The target is an archaeal endonuclease. Its site in this run was a largely hydrophobic helical surface, rich in aromatic side chains and bordered by loops.

Target sequence: MREKRLYKPIIELFNKLGYHKVQKEVPIFENIITGKRVDLVFINGVKKSAVEVKVKDWEKALFQAYLNAYFFDKSYVALPKDIVDKLNLEIFKSYHVGVISVHKRHPEIVLEARGIAW

Starting nanobody (VHH) sequence: QVQLQESGGGLVQAGGSLRLSCAASERTSSFIIAGWFRQAPGREREFLAQIAGNGRLTYYAESVKDRTTISRDNAKNTVYLEMNNLNADDTGIYFCAALQLLFPGRPDWTFYWGQGTQVTVSS

Computed backbone of the complex, before any changes:
Amino acid sequence: MREKRLYKPIIELFNKLGYHKVQKEVPIFENIITGKRVDLVFINGVKKSAVEVKVKDWEKALFQAYLNAYFFDKSYVALPKDIVDKLNLEIFKSYHVGVISVHKRHPEIVLEARGIAW
Amino acid sequence: QVQLQESGGGLVQAGGSLRLSCAASERTSSFIIAGWFRQAPGREREFLAQIAGNGRLTYYAESVKDRTTISRDNAKNTVYLEMNNLNADDTGIYFCAALQLLFPGRPDWTFYWGQGTQVTVSS
């Protein structure tokens, strides 16, 4: 329940970034991987960005976002600021995963997603 | 068609260790993710561990993370599972699985399971 409280601020952020269409809880995975659904998918024409929202387990969020990067143009994790402040952002960067820091329902992109070049 | 073949199962003494191998018919570097599951008789298949294609990012089920290691050797096209301090609850069929992305930028993927290898833990 706490994680879904963060959805609205993140949706507003992506709307300002030009993503005016959102899909929630989008199923894309089968049983090999934890997490069968992408929390939020933002759509701007043919461009799609995925966001995994977690309040504690950043390692699970990173792995889920790593997988999302293969299916979407950009992939992010959204985490509370107190978690983000303790992270080594270089590991997220090395997996092409962006990071959104959420403080008192105010989201900020602190590491931009780069997408995977094929 | 990717084929996955597990090996290294069999009878193991309680308190002992197992090391399973999953040989792939294609390069393991082409997998986005590989993982291990197990299934005890009469129960649902249980996730154990997964590893990203580049081998650096791993994730483990909480129940086994303190005694389990997943790894890969791309030169041998093999994914490994090591588990220590075995007990009777570790008895079951152990399955390798892999996710291969067929086309970049599309949600097209192929998911493969191995045939499984039996692990039996005796007291």

All structures and outcomes here were computed, and none was measured in an assay. Numbering runs sequentially along each chain, without an antibody scheme.

At the start, the binder's CDR1 and CDR2 gathered around target Phe63 and Tyr66, with CDR2 extending to target Tyr95. CDR3 reached target Tyr70, Phe71 and the loop carrying Ile32. Each trial modified the working design, meaning the best one so far.

## Trial 1: I32L+G35D+A52R

Binder Ile32 lay against target Tyr66 and Tyr70, with a backbone hydrogen bond to Tyr66. Binder Ala52 touched that same tyrosine, while Gly35 had no steady contact. The result was a large predicted loss, and no reliable pose emerged. Arginine may have crowded the helix, or aspartate may have disturbed the nanobody's own packing.

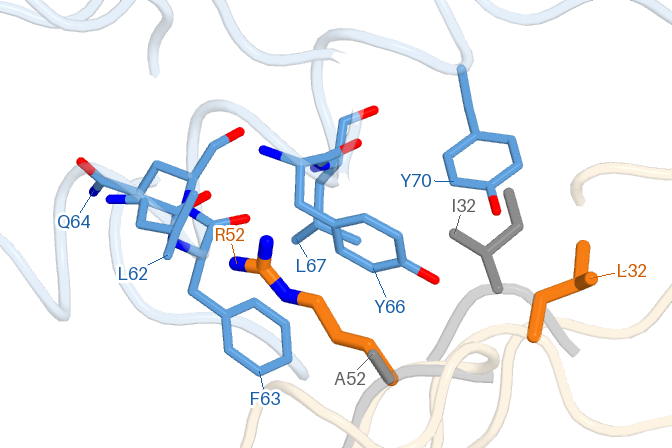
A52R and I32L laid onto the earlier pose, with old side chains gray, new ones orange and target residues, including Phe63, Tyr66 and Tyr70, blue. These views use one predicted model apiece and draw its polar contacts as dashes; the text counts only contacts that most of the models share.

## Trial 2: L99W+P104M

Neither Leu99 nor Pro104 in the binder's CDR3 touched the target consistently. Predicted affinity decreased, and the variant could not be placed with confidence. Lost contacts do not explain this, though a bulky indole or the removal of a proline could have reshaped the loop.

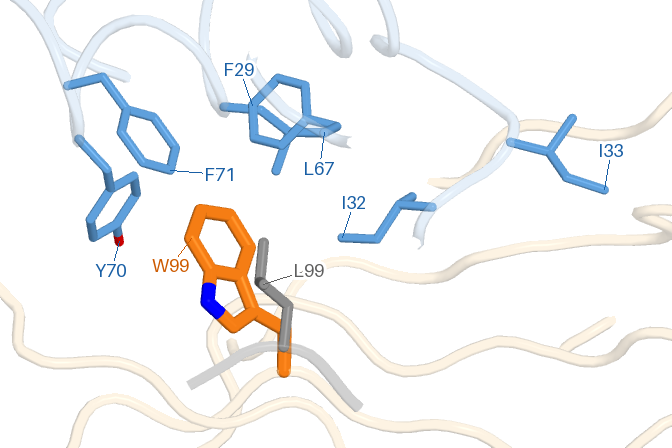
L99W near target Phe29, Leu67, Tyr70 and Phe71.

## Trial 3: Y59R+R106Q

Binder Tyr59 in CDR2 rested on target Lys60 and Phe63, whereas CDR3's Arg106 had no stable partner. By the model, the variant was less likely to bind. Its pose was uncertain, but exchanging an aromatic ring for a positive charge beside a lysine was a plausible cost.

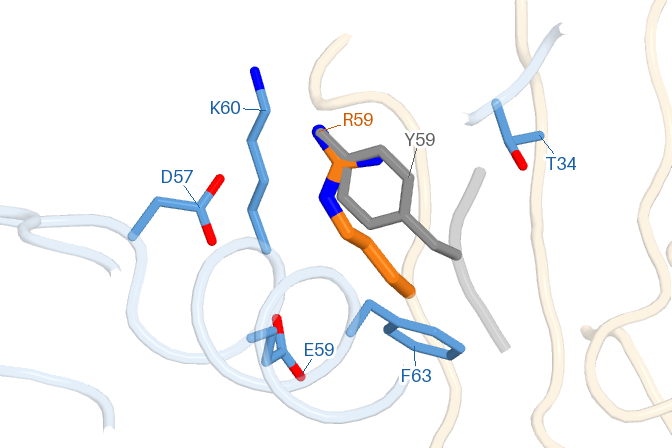
Y59R with target Asp57, Lys60 and Phe63.

## Trial 4: L99K+W109H

In CDR3, Trp109 leaned on target Phe71, and binder Leu99 made no lasting contact. Predicted affinity fell sharply, leaving no dependable pose. Lysine may have brought a charge too close to hydrophobic surface, although the smaller ring at 109 could also have contributed.

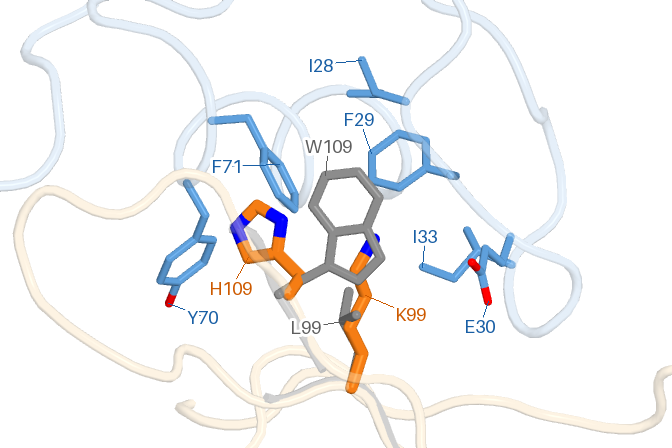
W109H and L99K laid onto the earlier pose, near target Phe29, Tyr70 and Phe71.

## Trial 5: I32V+N54D

Binder Ile32 contacted target Tyr66 and Tyr70, and CDR2's Asn54 sat against target Tyr95. The pair gave a predicted gain and entered the working design.

Binder Val32 kept the isoleucine's contacts, while Asp54 added a hydrogen bond to target Tyr95. Elsewhere, binder Arg56 bonded to target Ser94 and binder Leu99 reached target Phe29, though framework Phe37 left target Ile32. A carboxylate is a good acceptor for a tyrosine hydroxyl, which may explain the gain, but neither replacement was tested alone.

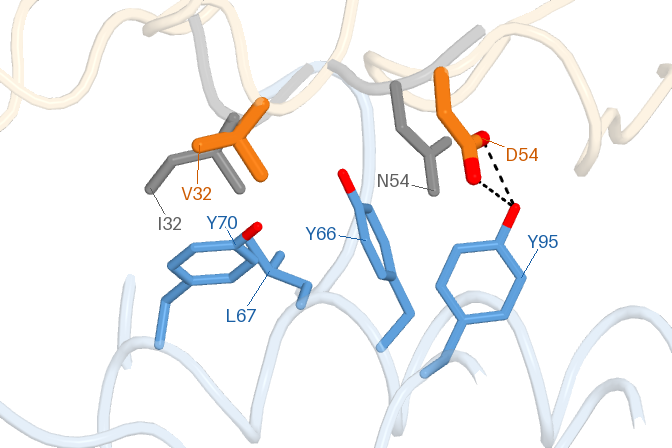
I32V and N54D with target Tyr66, Tyr70 and Tyr95.

## Trial 6: R56L+G105I

Binder Arg56 hydrogen-bonded to target Ser94 and lay against Tyr95, while CDR3's Gly105 grazed target Trp118. Predicted affinity was essentially unchanged, so the working design stayed. Binder Leu56 lost the bond and only brushed the tyrosine, Ile105 found no steady partner, and binder Phe103 met target Trp118. The arginine's contacts seemed dispensable, unless that new packing compensated.

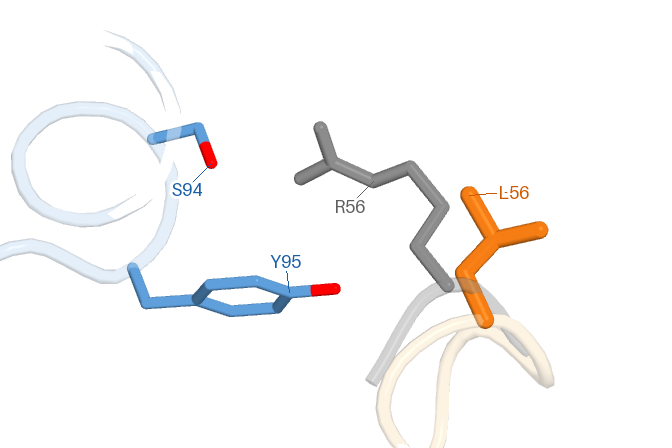
R56L beside target Ser94 and Tyr95.

## Trial 7: R56L+L57W

Binder Arg56 contacted target Ser94 and Tyr95. Its CDR2 neighbor Leu57 nestled among target Leu62, Phe63, Tyr66 and Tyr95, with a backbone hydrogen bond to the last. These replacements were expected to hurt badly, and gave no trustworthy pose. Since R56L had just been tolerated, the likelier cause was a tryptophan too large for the leucine's pocket.

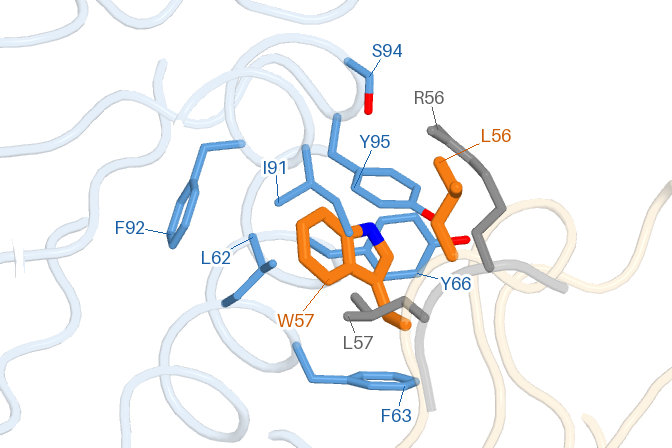
L57W and R56L laid onto the earlier pose, among target Leu62, Phe63, Tyr66 and Tyr95.

## Trial 8: Y59F+R106Y

Binder Tyr59 covered target Lys60 and Phe63, and binder Arg106 had no regular contact. The variant was about as likely to bind, by the model, and was not kept. Binder Phe59 preserved both contacts, Tyr106 stayed unengaged, and binder Leu101 picked up target Phe71. The ring at 59 apparently mattered more than its hydroxyl.

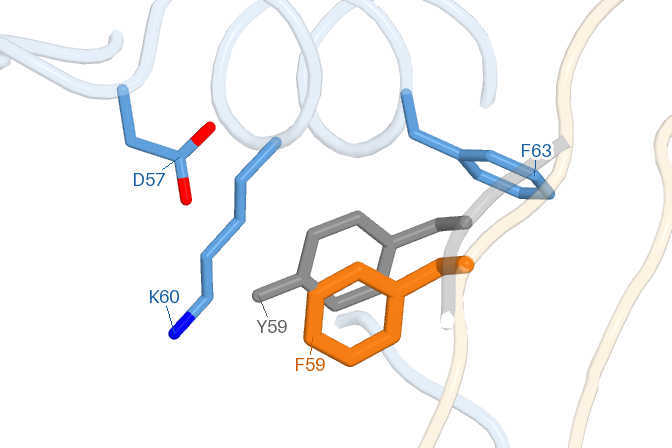
Y59F with target Asp57, Lys60 and Phe63.

## Trial 9: D54F+T58I+A98V

Binder Asp54 bonded to target Tyr95, binder Thr58 skimmed target Phe63, and CDR3's Ala98 made no steady contact. A large predicted loss followed, with the pose unresolved. Phenylalanine cannot supply the aspartate's side-chain hydrogen bond, although either companion replacement might also have distorted its loop.

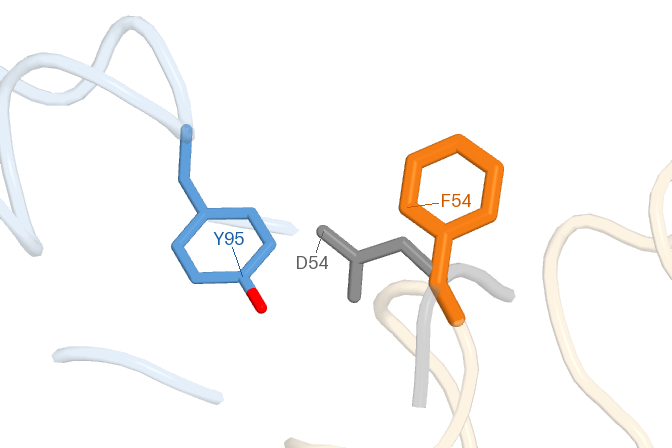
D54F beside target Tyr95.

## Trial 10: P104L+G105P

Pro104 and Gly105 of CDR3 both lightly touched target Trp118. Moving the proline along by one position was expected to neither help nor hurt, and the working design stood. Neither new residue held a contact. Binder Phe37 and Trp113 met target Ile32, and binder Phe103 met target Trp118, while binder Val32 lost its packing against target Tyr66. This stretch of CDR3 seemed permissive.

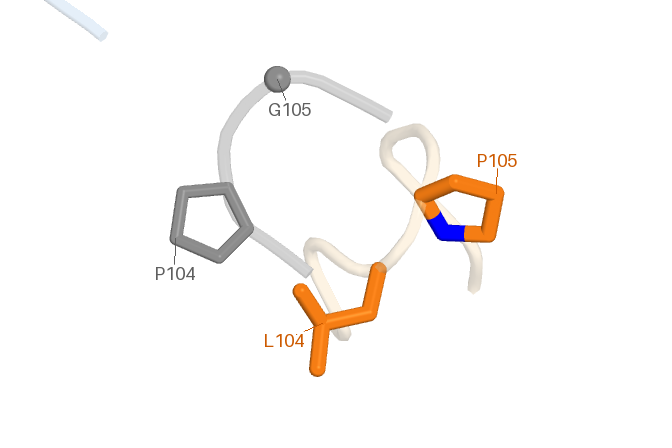
P104L and G105P, with the old binder laid onto the new pose and no target residue close enough to draw.

## Trial 11: D54F+G105M

Binder Asp54 held its hydrogen bond to target Tyr95, and binder Gly105 just reached target Trp118. The model judged this variant far less likely to bind and could not settle on a pose. Position 105 had accepted isoleucine and proline, so suspicion fell on D54F, which replaced a small polar partner for the tyrosine with a bulky ring.

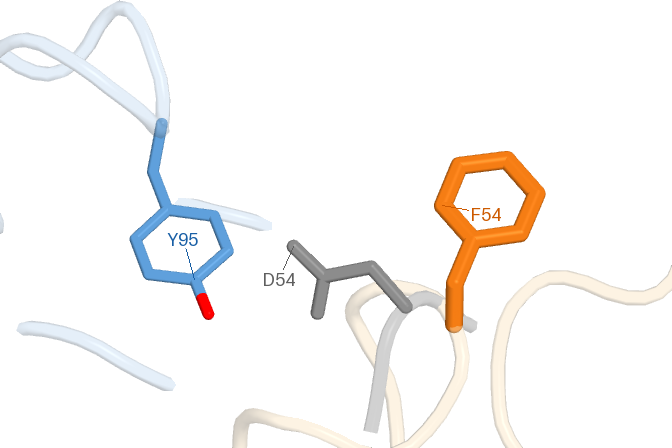
D54F and target Tyr95.

## Trial 12: V32Y+L57V

Binder Val32 sat against target Tyr66 and Tyr70, while binder Leu57 occupied the pocket lined by target Leu62, Phe63, Tyr66 and Tyr95. Predicted affinity decreased steeply, and no convincing complex formed. Valine may have been too short for the pocket, tyrosine too large against the helix, or both.

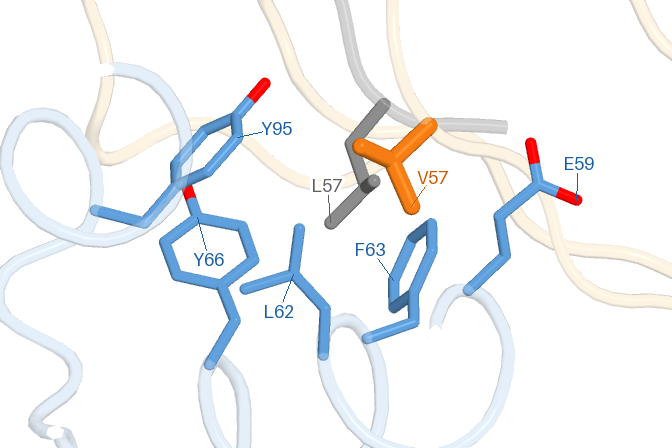
L57V among target Leu62, Phe63, Tyr66 and Tyr95.

## Trial 13: Y59K+L101T

Binder Tyr59 lay over target Lys60 and Phe63, and CDR3's Leu101 touched target Tyr70 and Trp118. The outcome was a large predicted loss.

Binder Lys59 still met target Phe63 but came close to target Lys36, suggesting charge repulsion, in keeping with the earlier arginine result. Binder Thr101 retained only target Tyr70 and offered it less hydrophobic surface. A new hydrogen bond between the backbones of binder Gly105 and target Tyr70 apparently did not compensate.

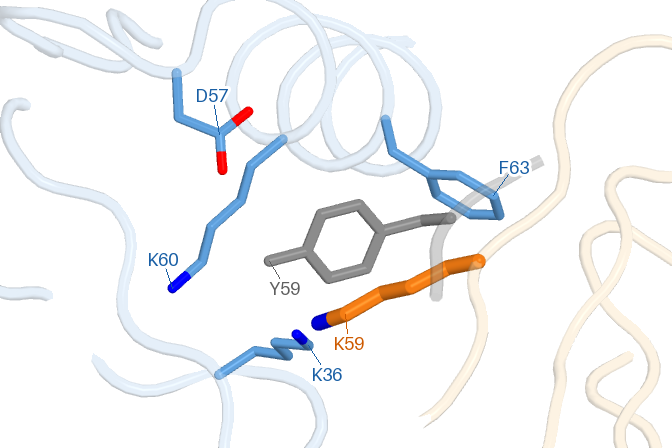
Y59K with target Lys36, Lys60 and Phe63.

## Trial 14: R56I+W109R

Binder Arg56 engaged target Ser94 and Tyr95, and binder Trp109 by now lay against target Phe29, Tyr70 and Phe71. Predicted affinity increased, and this variant became the working design.

Binder Arg109 kept contact with target Phe71, hydrogen-bonded to the backbone of target Ile28, and paired backbone to backbone with target Glu30. Binder Leu99 shifted from target Phe29 to Phe71, and binder Pro107 reached target Tyr70. Binder Ile56 only grazed target Tyr95. Arginine can lie along a ring while donating hydrogen bonds, which may have suited this edge of the site, but its effect was not isolated.

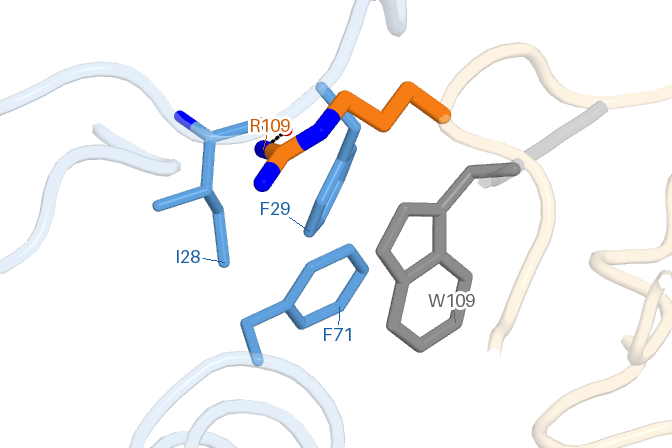
W109R near target Ile28, Phe29 and Phe71, with the old binder laid onto the new pose.

## Trial 15: I33V+P104L

CDR1's Ile33 rested on target Phe63 and Leu67, while binder Pro104 had no consistent contact. There was no appreciable predicted change, and the pair was set aside. Binder Val33 kept both contacts, suggesting that the extra methyl group was unnecessary. Binder Leu104 remained unengaged, and Arg109 lost its backbone bond to target Glu30.

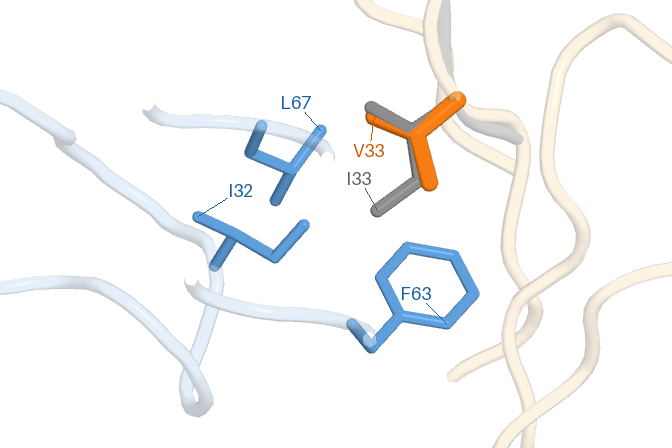
I33V with target Ile32, Phe63 and Leu67.

## Trial 16: L57Y+P107D

Binder Leu57 sat among target Leu62, Phe63, Tyr66 and Tyr95, and CDR3's Pro107 lay on target Tyr70 and Phe71. Binding became much less likely, by the model, with no credible pose. Tyrosine probably fitted the pocket poorly, and aspartate may have added a cost by placing charge against aromatic rings.

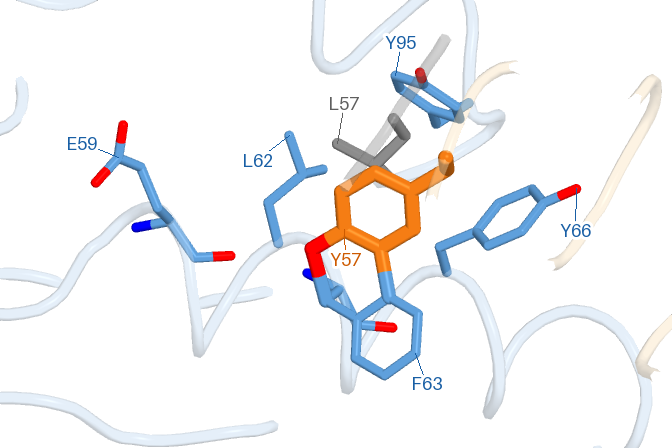
L57Y among target Leu62, Phe63, Tyr66 and Tyr95.

## Trial 17: I33V+G53A+L101V

Binder Ile33 touched target Phe63 and Leu67, CDR2's Gly53 bonded through its backbone to target Tyr66, and binder Leu101 met target Tyr70. Together the replacements were expected to help, and all three joined the working design.

Binder Val33 added target Ile33, binder Ala53 kept the backbone bond, and binder Val101 added target Phe71. Binder Phe47, Leu99 and Pro104 gained target Thr34, Phe29 and Tyr70, respectively. Meanwhile, binder Pro107 left both its aromatic partners, and Val32 stopped packing against target Tyr66. The shorter valines may have allowed closer seating, and alanine may have stiffened CDR2, but their shares could not be separated.

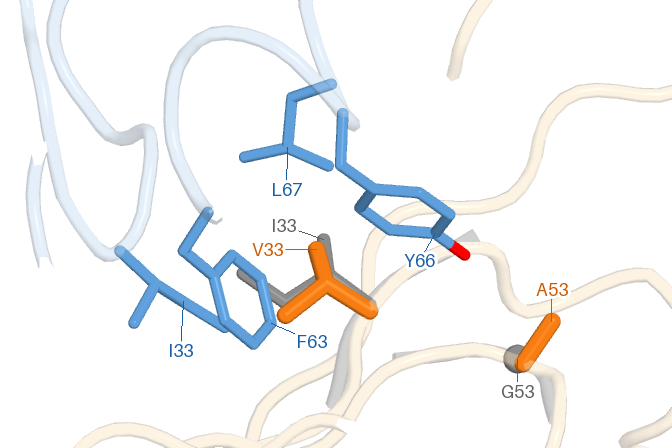
I33V and G53A with target Ile33, Phe63, Tyr66 and Leu67.

## Trial 18: G35V+I56L+L57E

Binder Gly35 had no steady contact, Ile56 brushed target Tyr95, and binder Leu57 still filled its hydrophobic pocket. Predicted affinity dropped greatly, and the pose became indeterminate. Burying a carboxylate in that pocket was the likeliest cause, though valine at 35 may also have crowded the nanobody.

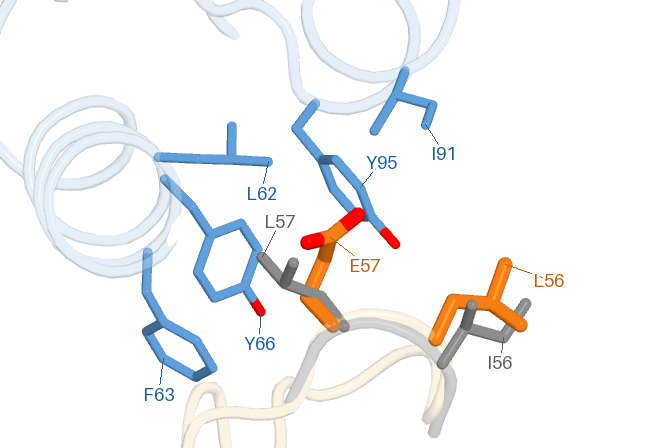
L57E and I56L laid onto the earlier pose, near target Leu62, Phe63, Tyr66 and Tyr95.

## The final design and the target's preferences

The best design came from trial 17 and carried I32V+I33V+G53A+N54D+R56I+L101V+W109R. It had a confidently modelled interface and represented a large predicted gain over the start.

Final sequence: QVQLQESGGGLVQAGGSLRLSCAASERTSSFVVAGWFRQAPGREREFLAQIAADGILTYYAESVKDRTTISRDNAKNTVYLEMNNLNADDTGIYFCAALQVLFPGRPDRTFYWGQGTQVTVSS

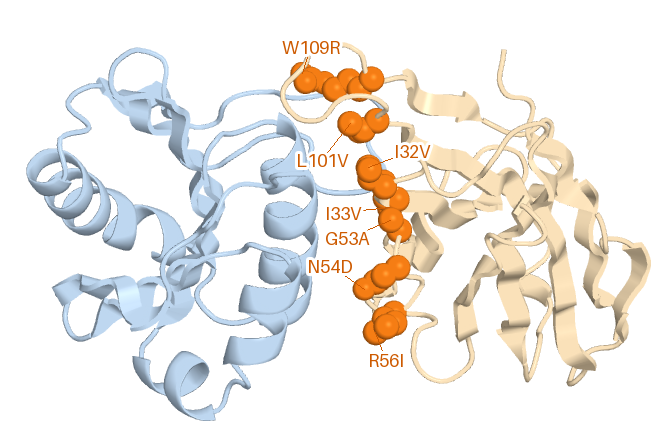
The final complex, with the target pale blue, the binder pale orange and side chains that differ from the start as orange spheres.

The predictions favored compact hydrophobic side chains against the target's aromatic surface. Binder Leu57 fitted among target Leu62, Phe63, Tyr66 and Tyr95, and every variant with a larger, smaller or charged residue there showed a large predicted loss, always alongside other replacements. Binder valines at 32, 33 and 101 and alanines at 52 and 53 followed the target helix from Phe63 to Phe71, with backbone bonds from binder 32 and 53 to target Tyr66. Binder Phe47, Gln50 and Phe111, never varied, covered the loop around target Ile33.

At the edges, the model preferred a small hydrogen-bond acceptor at binder 54 for target Tyr95, and an aromatic ring at binder 59 for target Lys60 and Phe63. Binder Leu99 and Arg109 both ended against target Phe29 and Phe71, although the arginine's earlier hydrogen bonds did not persist. Binder positions 56 and 104 to 106 appeared more forgiving.

Besides replacing Leu57, the predictions argued against a positive charge at binder 59 and phenylalanine at 54. More tentatively, they disfavored leucine or tyrosine at 32, and added bulk or charge at 35, 52 and 99.